Side-chain replacements in a minibinder against a HigA family antidote protein

A lone tryptophan, set in a helix beside a histidine, marked the binding site on the target, a HigA family addiction module antidote protein from an unclassified Hyphomicrobium. All structures and effects on binding described here were computed, and none was tested experimentally.

Target sequence: MAMYKSLDGSDAAPLHPGEILRVDILPNLAMTPAELASHLGVPRAALDGLLSERSGITPNLAQRLGLVLGHGAHHWLALQMHYDLWKATEIQPDDIRPISWSRRSRTAHTGHTSAPAQ

Starting binder, 91 residues: SNFESLLERVLERTLDPSLLISLAFIIFGVRAGRAENREEEEELLDRIFDFLEERYEERARKKFSKEEVEEGLRRIRRAREKAREEIRRSR

A model of the two together, with the target as the first chain:
């Protein structure tokens, strides 16, 4: 099984949200990064981190982006989540398996049920 | 420059309908601020989603079964119509 395959079978890395903002969104806003940072109420350095892809979109920044650029704070988070999930699969071990359980039992006499060892 | 280039670059990297829908709504949100009325908002929505649906179907046919392509298109179209209802409700 290919560990790098996205849910839709694609092999390509998703675009970082910072690239989308830097390359595609910001030029269409007709404003500088400094002006956008002022509208967002964040330090210029924080925005630069995102635009250079050194940092991601936090929930707080997604809310600010949604307020300033239009509805859709959770859409900004969705872009970040997709990138983060892809990034996490770079190191995903092959030996992780779903929990196997019976229909009747999840409890033993010890009072706690733990996931079976795989 | 325009939303078509962005959508194409993303479509080269993923055919996940959920992500494509989110991107379409980010584009819509950024650009809808320039719309002067609901009619212009609906026209913008239609331009973005017409392009997305056409390009999605073209690329998805090459990689997925007919049933998977149709399911992806249904999800994209459902999101589109929900957005249209929201535009009209805010009148």
């Amino acid at each position: 099984m290919a560990m790098y395959k996205s849910l839709d079978g694609s092999d390509a890395a998703p675009l970082h949200p910072g690239e989308i903002l830097r390359v595609d969104i910001l030029p269409n806003l007709a404003m500088t990064p400094a002006e956008l940072a002022s509208h967002l109420g964040v330090p210029r350095a924080a925005l630069d981190g995102l635009l250079s892809e050194r940092s991601g979109i936090t929930p707080n920044l997604a809310q600010r982006l949604g307020l300033v650029l239009g509805h859709g704070a959770h859409h900004w988070l969705a872009l970040q989540m997709h990138y983060d999930l892809w990034k996490a699969t770079e190191i995903q071990p092959d030996d992780i398996r779903p929990i196997s359980w019976s229909r009747r039992s999840r409890t033993a006499h010890t009072g706690h049920t733990s996931a079976p060892a795989q | 420059s325009n939303f078509e280039s962005l959508l194409e670059r993303v479509l080269e990297r993923t055919l996940d309908p959920s992500l494509l829908i989110s991107l379409a709504f980010i584009i819509f949100g950024v650009r809808a601020g320039r719309a002067e009325n609901r009619e212009e908002e609906e026209e913008l929505l239609d331009r973005i989603f017409d392009f997305l649906e056409e390009r999605y179907e073209e690329r998805a046919r090459k990689k997925f079964s007919k049933e998977e392509v149709e399911e992806g298109l249904r999800r994209i179209r459902r999101a589109r119509e929900k957005a249209r209802e929201e535009i009209r409700r805010s009148r």

The binder's first helix faced target Leu15, Glu19, Ile20 and Asp24, and the following loop met target Asp8. Its second helix lay against target His75, Trp76 and Leu79 and extended to Ile25, Asn28 and Leu29. All replacements were made in the binder, each mutant being built on and compared with the best design so far.

The first mutant, asparagine 2 to arginine with phenylalanine 64 to leucine, scored above the starting design. Asn2 had no stable contact, whereas the longer arginine hydrogen-bonded to the backbone of target Val23 and lay against Asp24 and Pro27. This reach may have outweighed the loss of contacts from binder Phe64 and Leu15 to target Asp8. Both replacements were carried forward.

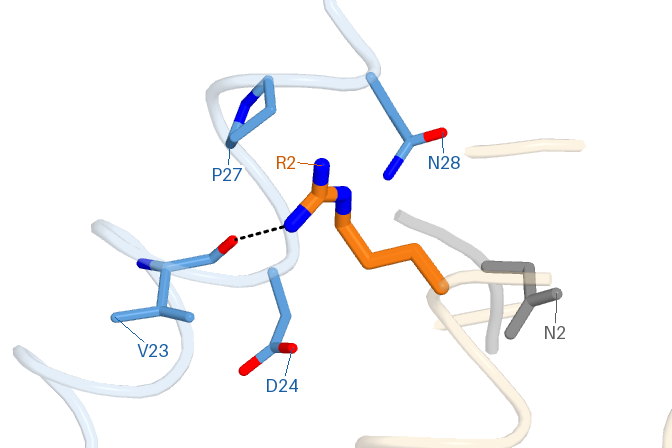
Asparagine 2 to arginine near target Val23, Asp24, Pro27 and Asn28, with the old side chain gray, the new one orange and target residues blue. Here and below, any dashes link polar atoms that lie close in one sampled model; some don't hold up in repeat predictions, and the text doesn't count them.

Changing arginine 9 to glutamine, serine 22 to isoleucine and phenylalanine 25 to tyrosine was expected to reduce affinity. Neutral glutamine forfeited the salt bridges to target Glu19 and Asp24. Isoleucine reached target Ala78 and Leu79 but could not reproduce the serine's hydrogen bond to His75. Either polar loss could have contributed.

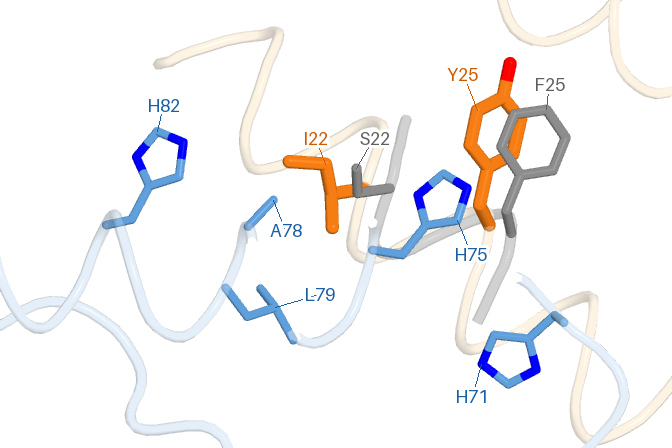
Serine 22 to isoleucine and phenylalanine 25 to tyrosine beside target His71, His75, Ala78 and Leu79.

Arginine 34 to valine with lysine 63 to arginine left predicted affinity about unchanged. Valine lost the hydrogen bond to the backbone of target Asn28, suggesting that this bond was dispensable here. Both side chains at position 63 only grazed target Asp8.

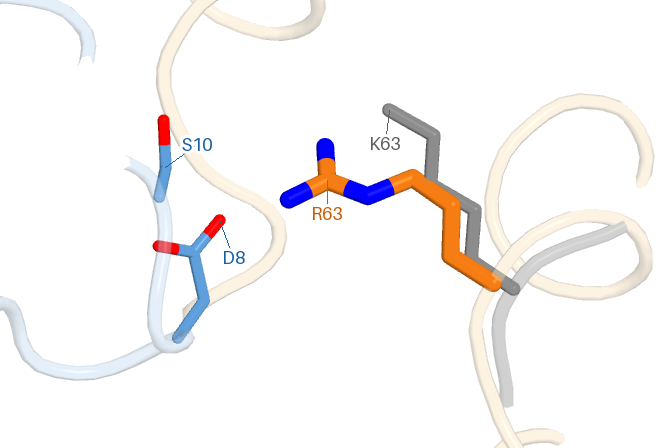
Lysine 63 to arginine near target Asp8 and Ser10.

A mutant combining phenylalanine 25 to tyrosine and valine 30 to threonine scored level with the best design so far. Tyrosine kept contact with target His75 but not His71. Threonine, shaped much like valine, still packed against target Ile25, although the backbone hydrogen bond to Leu69 disappeared. A salt bridge to target Asp24 passed from binder Arg9 to Arg31.

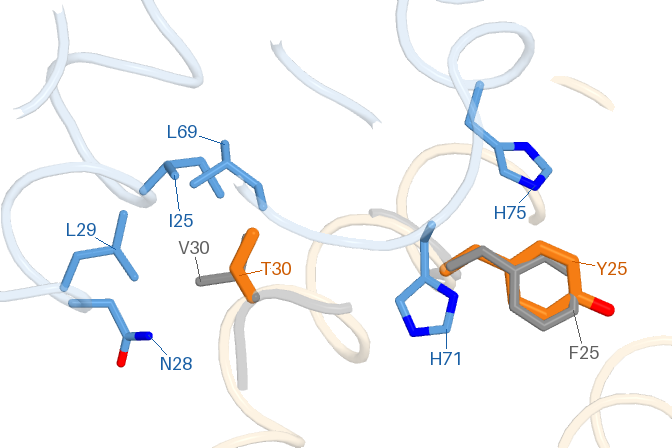
Valine 30 to threonine and phenylalanine 25 to tyrosine near target Ile25, Leu69, His71 and His75.

Leucine 15 to glutamate, phenylalanine 25 to tyrosine and arginine 31 to glutamine together made little predicted difference. Binder Leu15 and Arg31 had only brushed the target, so there was probably little to lose, and tyrosine again rested on target His75.

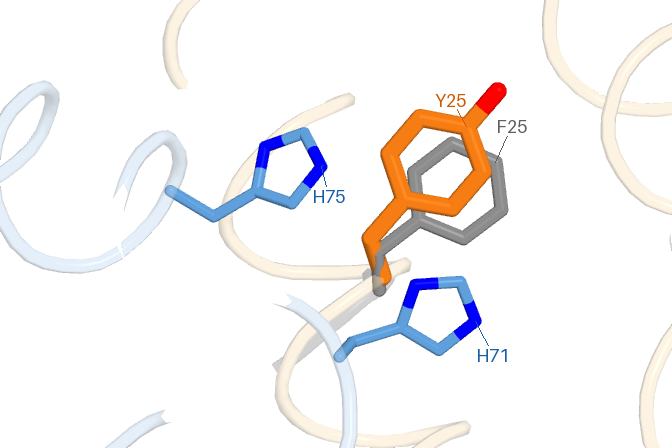
Phenylalanine 25 to tyrosine beside target His71 and His75.

With serine 22 to histidine and glycine 29 to tryptophan, the binder scored about the same. Histidine preserved the hydrogen bond to target His75 and reached Ala78, while tryptophan met target His71. The pose shifted, however, and binder Leu6 left target Ile20, so gains and losses may have cancelled.

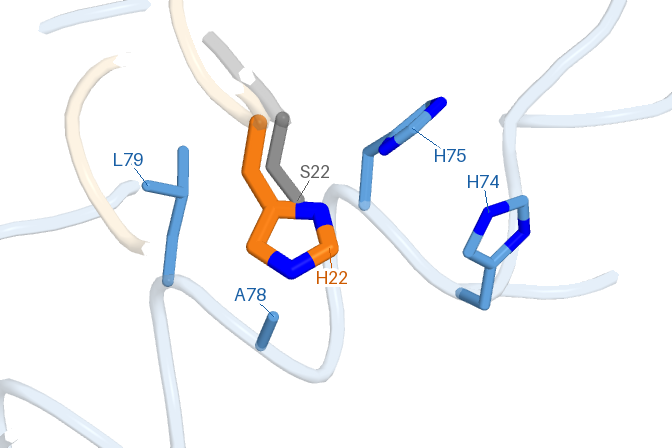
Serine 22 to histidine near target His75, Ala78 and Leu79.

The mutant carrying aspartate 16 to lysine, serine 22 to threonine and phenylalanine 25 to tyrosine scored below the best design so far. Despite its hydroxyl, threonine packed against target His75 and Leu79 without the serine's hydrogen bond. Lysine scarcely reached target Leu7, and in a shifted pose binder Arg9 lost its salt bridge to target Asp24. Tyrosine, tolerated earlier, seemed the least likely cause.

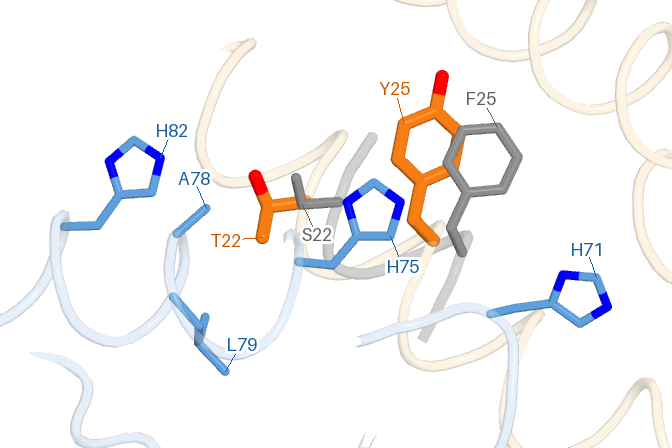
Serine 22 to threonine and phenylalanine 25 to tyrosine near target His71, His75 and Leu79.

Valine 10 to alanine, aspartate 16 to asparagine and arginine 31 to asparagine were together expected to enhance affinity. Asn31 hydrogen-bonded to target Asn28, which arginine had only skimmed. Asn16 removed a negative charge near target Asp8, possibly easing repulsion, while position 10 stayed in slight contact with target Leu15. Their contributions could not be separated, and all three were carried forward.

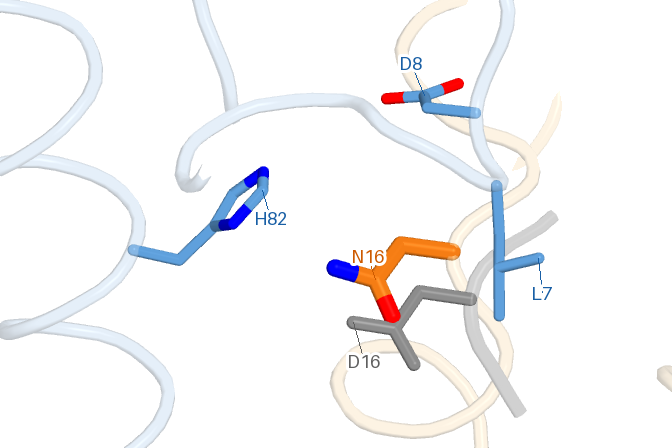
Aspartate 16 to asparagine near target Leu7, Asp8 and His82.

Leucine 6 to glutamate, leucine 23 to tyrosine and lysine 63 to glutamate gave a mutant that scored far below the best design so far. Glu6 hydrogen-bonded to target Asn28 but abandoned Ile20 and placed a negative charge beside Asp24. Tyr23 added a hydrogen bond to target Asp24, and position 63 remained out of contact. The new bonds apparently could not offset charge and bulk around target Ile20.

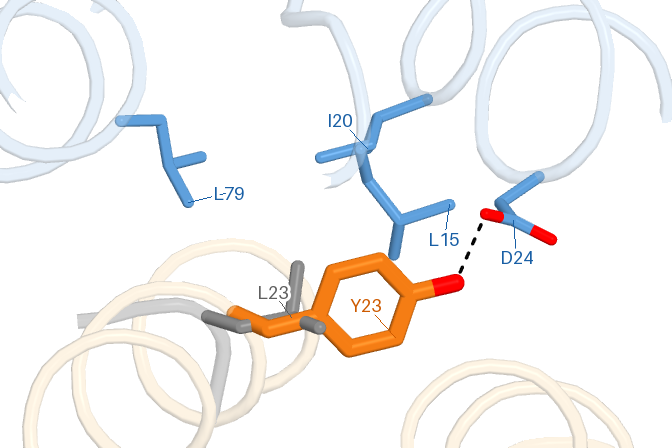
Leucine 23 to tyrosine among target Leu15, Ile20, Asp24 and Leu79.

Arginine 13 to tyrosine with leucine 23 to isoleucine was expected to reduce affinity sharply. Tyrosine lay against target Ala12, Pro14 and Leu15, but the hydrogen bonds to Ser10 and the Ala13 backbone were gone. Isoleucine touched target Leu79 instead of Ile20. Ring packing may have been a poor substitute for bonding to this target loop, though position 23 could also have been responsible.

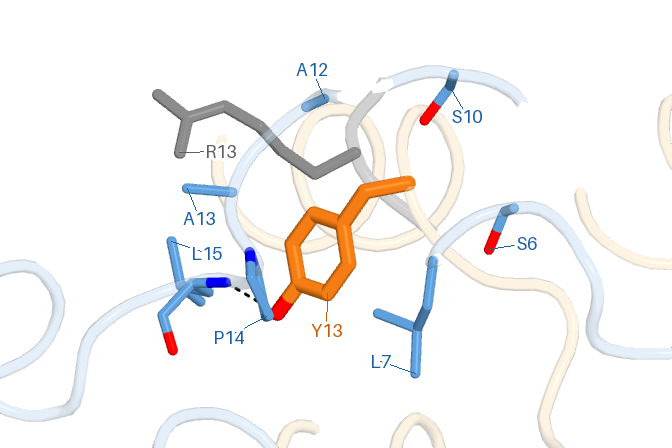
Arginine 13 to tyrosine near target Ser10, Ala12, Ala13, Pro14 and Leu15.

Predicted affinity held steady with serine 22 to histidine, isoleucine 26 to leucine and valine 30 to leucine. His22 kept the hydrogen bond to target His75. Leu26 still covered target His75 and Trp76, though not Leu79, and Leu30 packed against target Leu69 in place of Ile25 and Leu29. These nonpolar surfaces seemed to accept some change of shape.

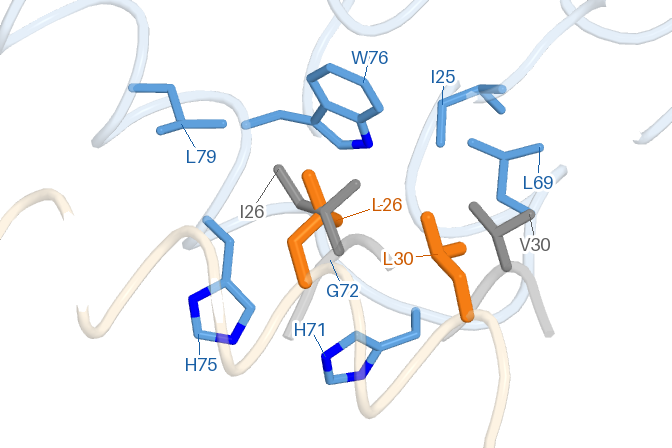
Isoleucine 26 to leucine and valine 30 to leucine near target Ile25, Leu69, His75, Trp76 and Leu79.

Replacing arginine 2 with methionine, alanine 10 with leucine and leucine 15 with lysine was expected to reduce affinity. Arg2 had by now been hydrogen-bonding to target Asn28, whereas methionine merely rested on Asp24 and Asn28. Lys15 lost a backbone hydrogen bond to target Asp8 that had re-formed in the best design so far. Packing of binder Leu10 against target Leu15 apparently did not compensate.

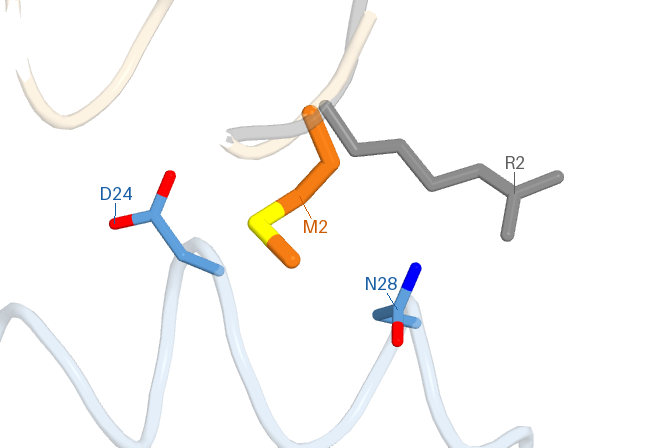
Arginine 2 to methionine beside target Asp24 and Asn28.

Phenylalanine 25 to methionine, asparagine 31 to arginine and arginine 34 to lysine scored on a par with the best design so far. Methionine maintained contact with target His75, and lysine kept the bond to the Asn28 backbone. Arg31 exchanged its predecessor's hydrogen bond to target Asn28 for a salt bridge to Asp24, perhaps making up for the one binder Arg9 lost.

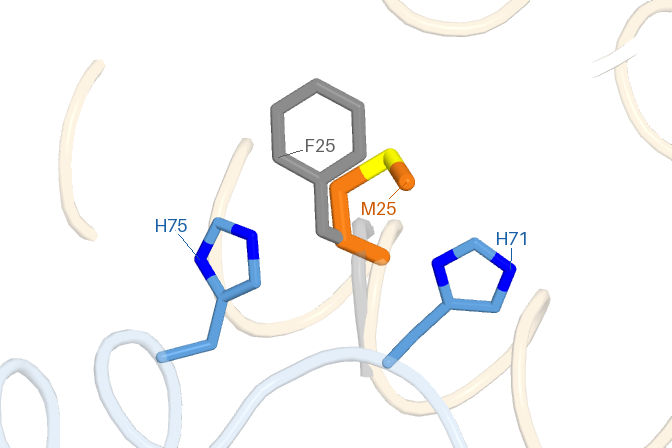
Phenylalanine 25 to methionine near target His71 and His75.

A large fall in predicted affinity followed arginine 9 to alanine with valine 30 to alanine. Ala9 lost the salt bridges to target Glu19 and Asp24, although binder Arg13 picked up Glu19. Ala30 gave up packing against target Ile25 and Leu29 and the backbone bond to Leu69. Both side chains were probably too short for their sites.

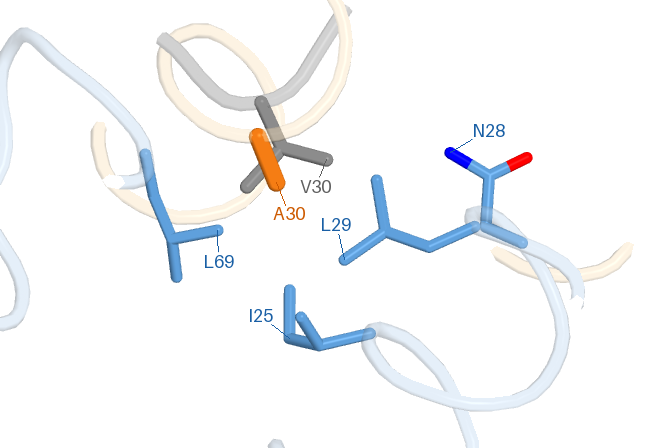
Valine 30 to alanine near target Ile25, Leu29 and Leu69.

The pairing of isoleucine 26 to arginine and arginine 34 to leucine scored far below the best design so far. It could not be placed reliably on the target, so its contacts were unknown. Since valine had been tolerated at position 34, the likelier cause was a long, charged side chain where isoleucine had fitted against target His75, Trp76 and Leu79.

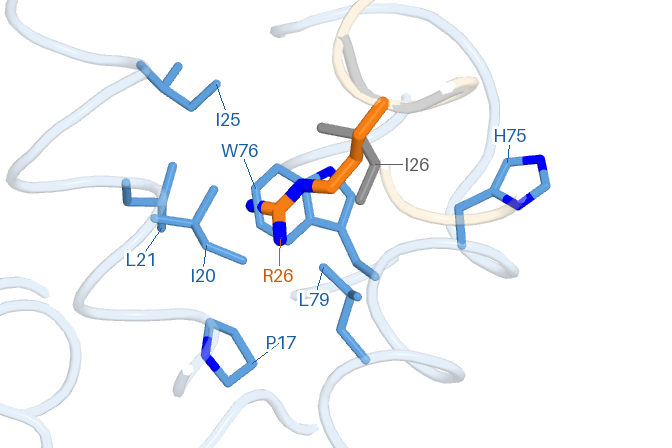
Isoleucine 26 to arginine, overlaid on the earlier design's pose, near target Ile20, His75, Trp76 and Leu79.

Leucine 15 to glutamate, phenylalanine 25 to glutamate and valine 30 to isoleucine were expected to reduce affinity. Isoleucine retained the valine's contacts, and Glu25 still touched target His75. Glu15 lost the backbone bond to target Asp8, which had already been absent when this replacement was tolerated earlier. That loss, or the added negative charge, may have been responsible.

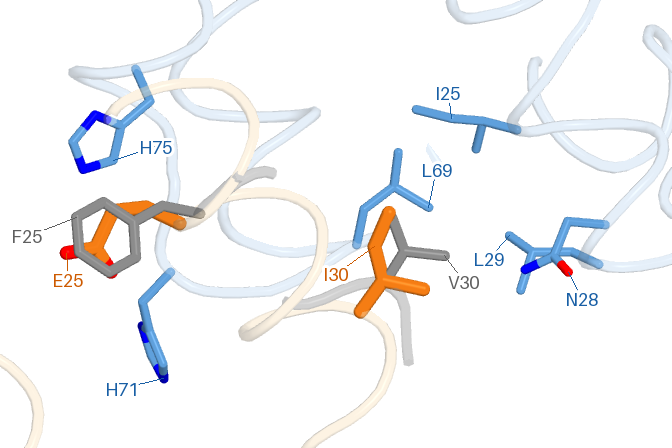
Valine 30 to isoleucine and phenylalanine 25 to glutamate near target Ile25, Leu29, Leu69 and His75.

With arginine 9 to lysine, serine 22 to histidine and glycine 29 to leucine, the mutant scored far below the best design so far. Lysine kept the charge but formed neither salt bridge, hardly reaching target Glu19. His22 bonded to target His75 as before, while Leu29 met target His71 and binder Val30 lost its backbone bond to target Leu69. The result suggested a need for arginine's length and forked tip, although crowding at position 29 was not excluded.

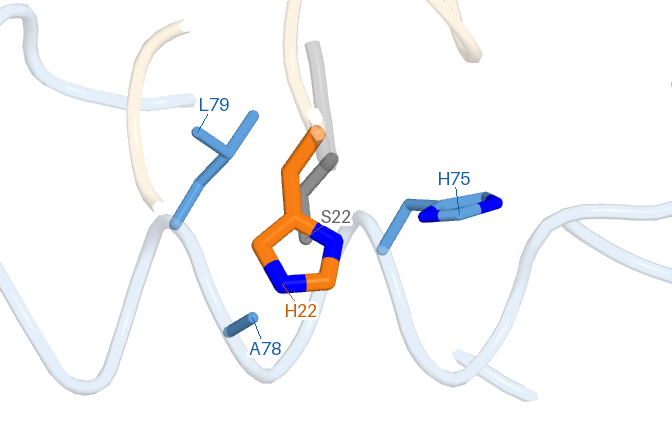
Serine 22 to histidine beside target His75, Ala78 and Leu79.

Arginine 9 to glutamine, leucine 15 to glutamate and arginine 34 to valine were expected to reduce affinity greatly. The salt bridges from position 9 to target Glu19 and Asp24 vanished, as did the hydrogen bonds from position 15 to Asp8 and from position 34 to Asn28. Glu15 and Val34 had each been tolerated on an earlier background, again implicating the loss of Arg9.

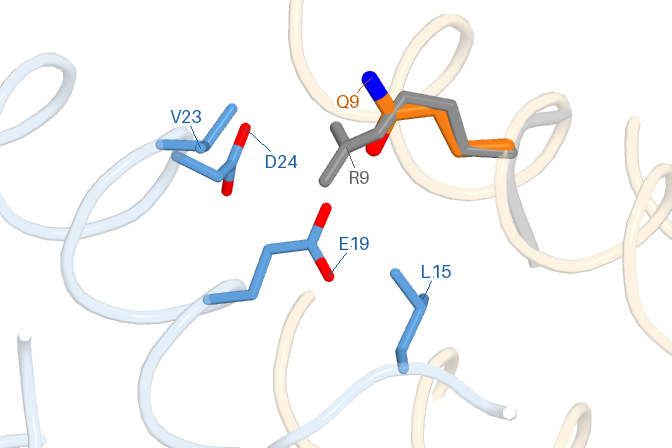
Arginine 9 to glutamine near target Leu15, Glu19, Val23 and Asp24.

The best design overall was the eighth mutant, which scored above the start and had a confidently predicted interface. It carried Arg2, Ala10, Asn16, Asn31 and Leu64.

Final sequence: SRFESLLERALERTLNPSLLISLAFIIFGVNAGRAENREEEEELLDRIFDFLEERYEERARKKLSKEEVEEGLRRIRRAREKAREEIRRSR

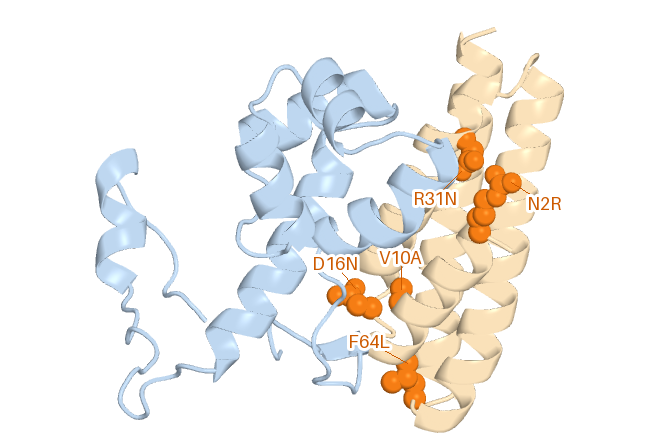
The final complex, with the target pale blue, the binder pale orange and side chains that differ from the start as orange spheres.

Although replacements were always combined, the predictions favored a recognizable pattern. Target Glu19 and Asp24 called for arginine at binder position 9, since every mutant lacking it scored lower. The target loop around Ser10 and Ala13 appeared to suit binder Arg13, and target Asp8 a backbone bond from binder Leu15. Nonpolar contact came from binder Leu6 and Leu23 against target Ile20, Leu19 against target Leu79 and His82, and isoleucine or leucine at position 26 against target Trp76. Position 30 suited a side chain of about valine's size or slightly larger near target Ile25 and Leu69.

The predictions also favored serine or histidine at binder position 22 to hydrogen-bond with target His75, and polar side chains at positions 2 and 31 near target Asn28. Position 34 appeared permissive, and position 25 accepted tyrosine or methionine. The changes to avoid, on this computed evidence, were charge at positions 6 and 26, tyrosine at 13 or 23, and alanine at 30.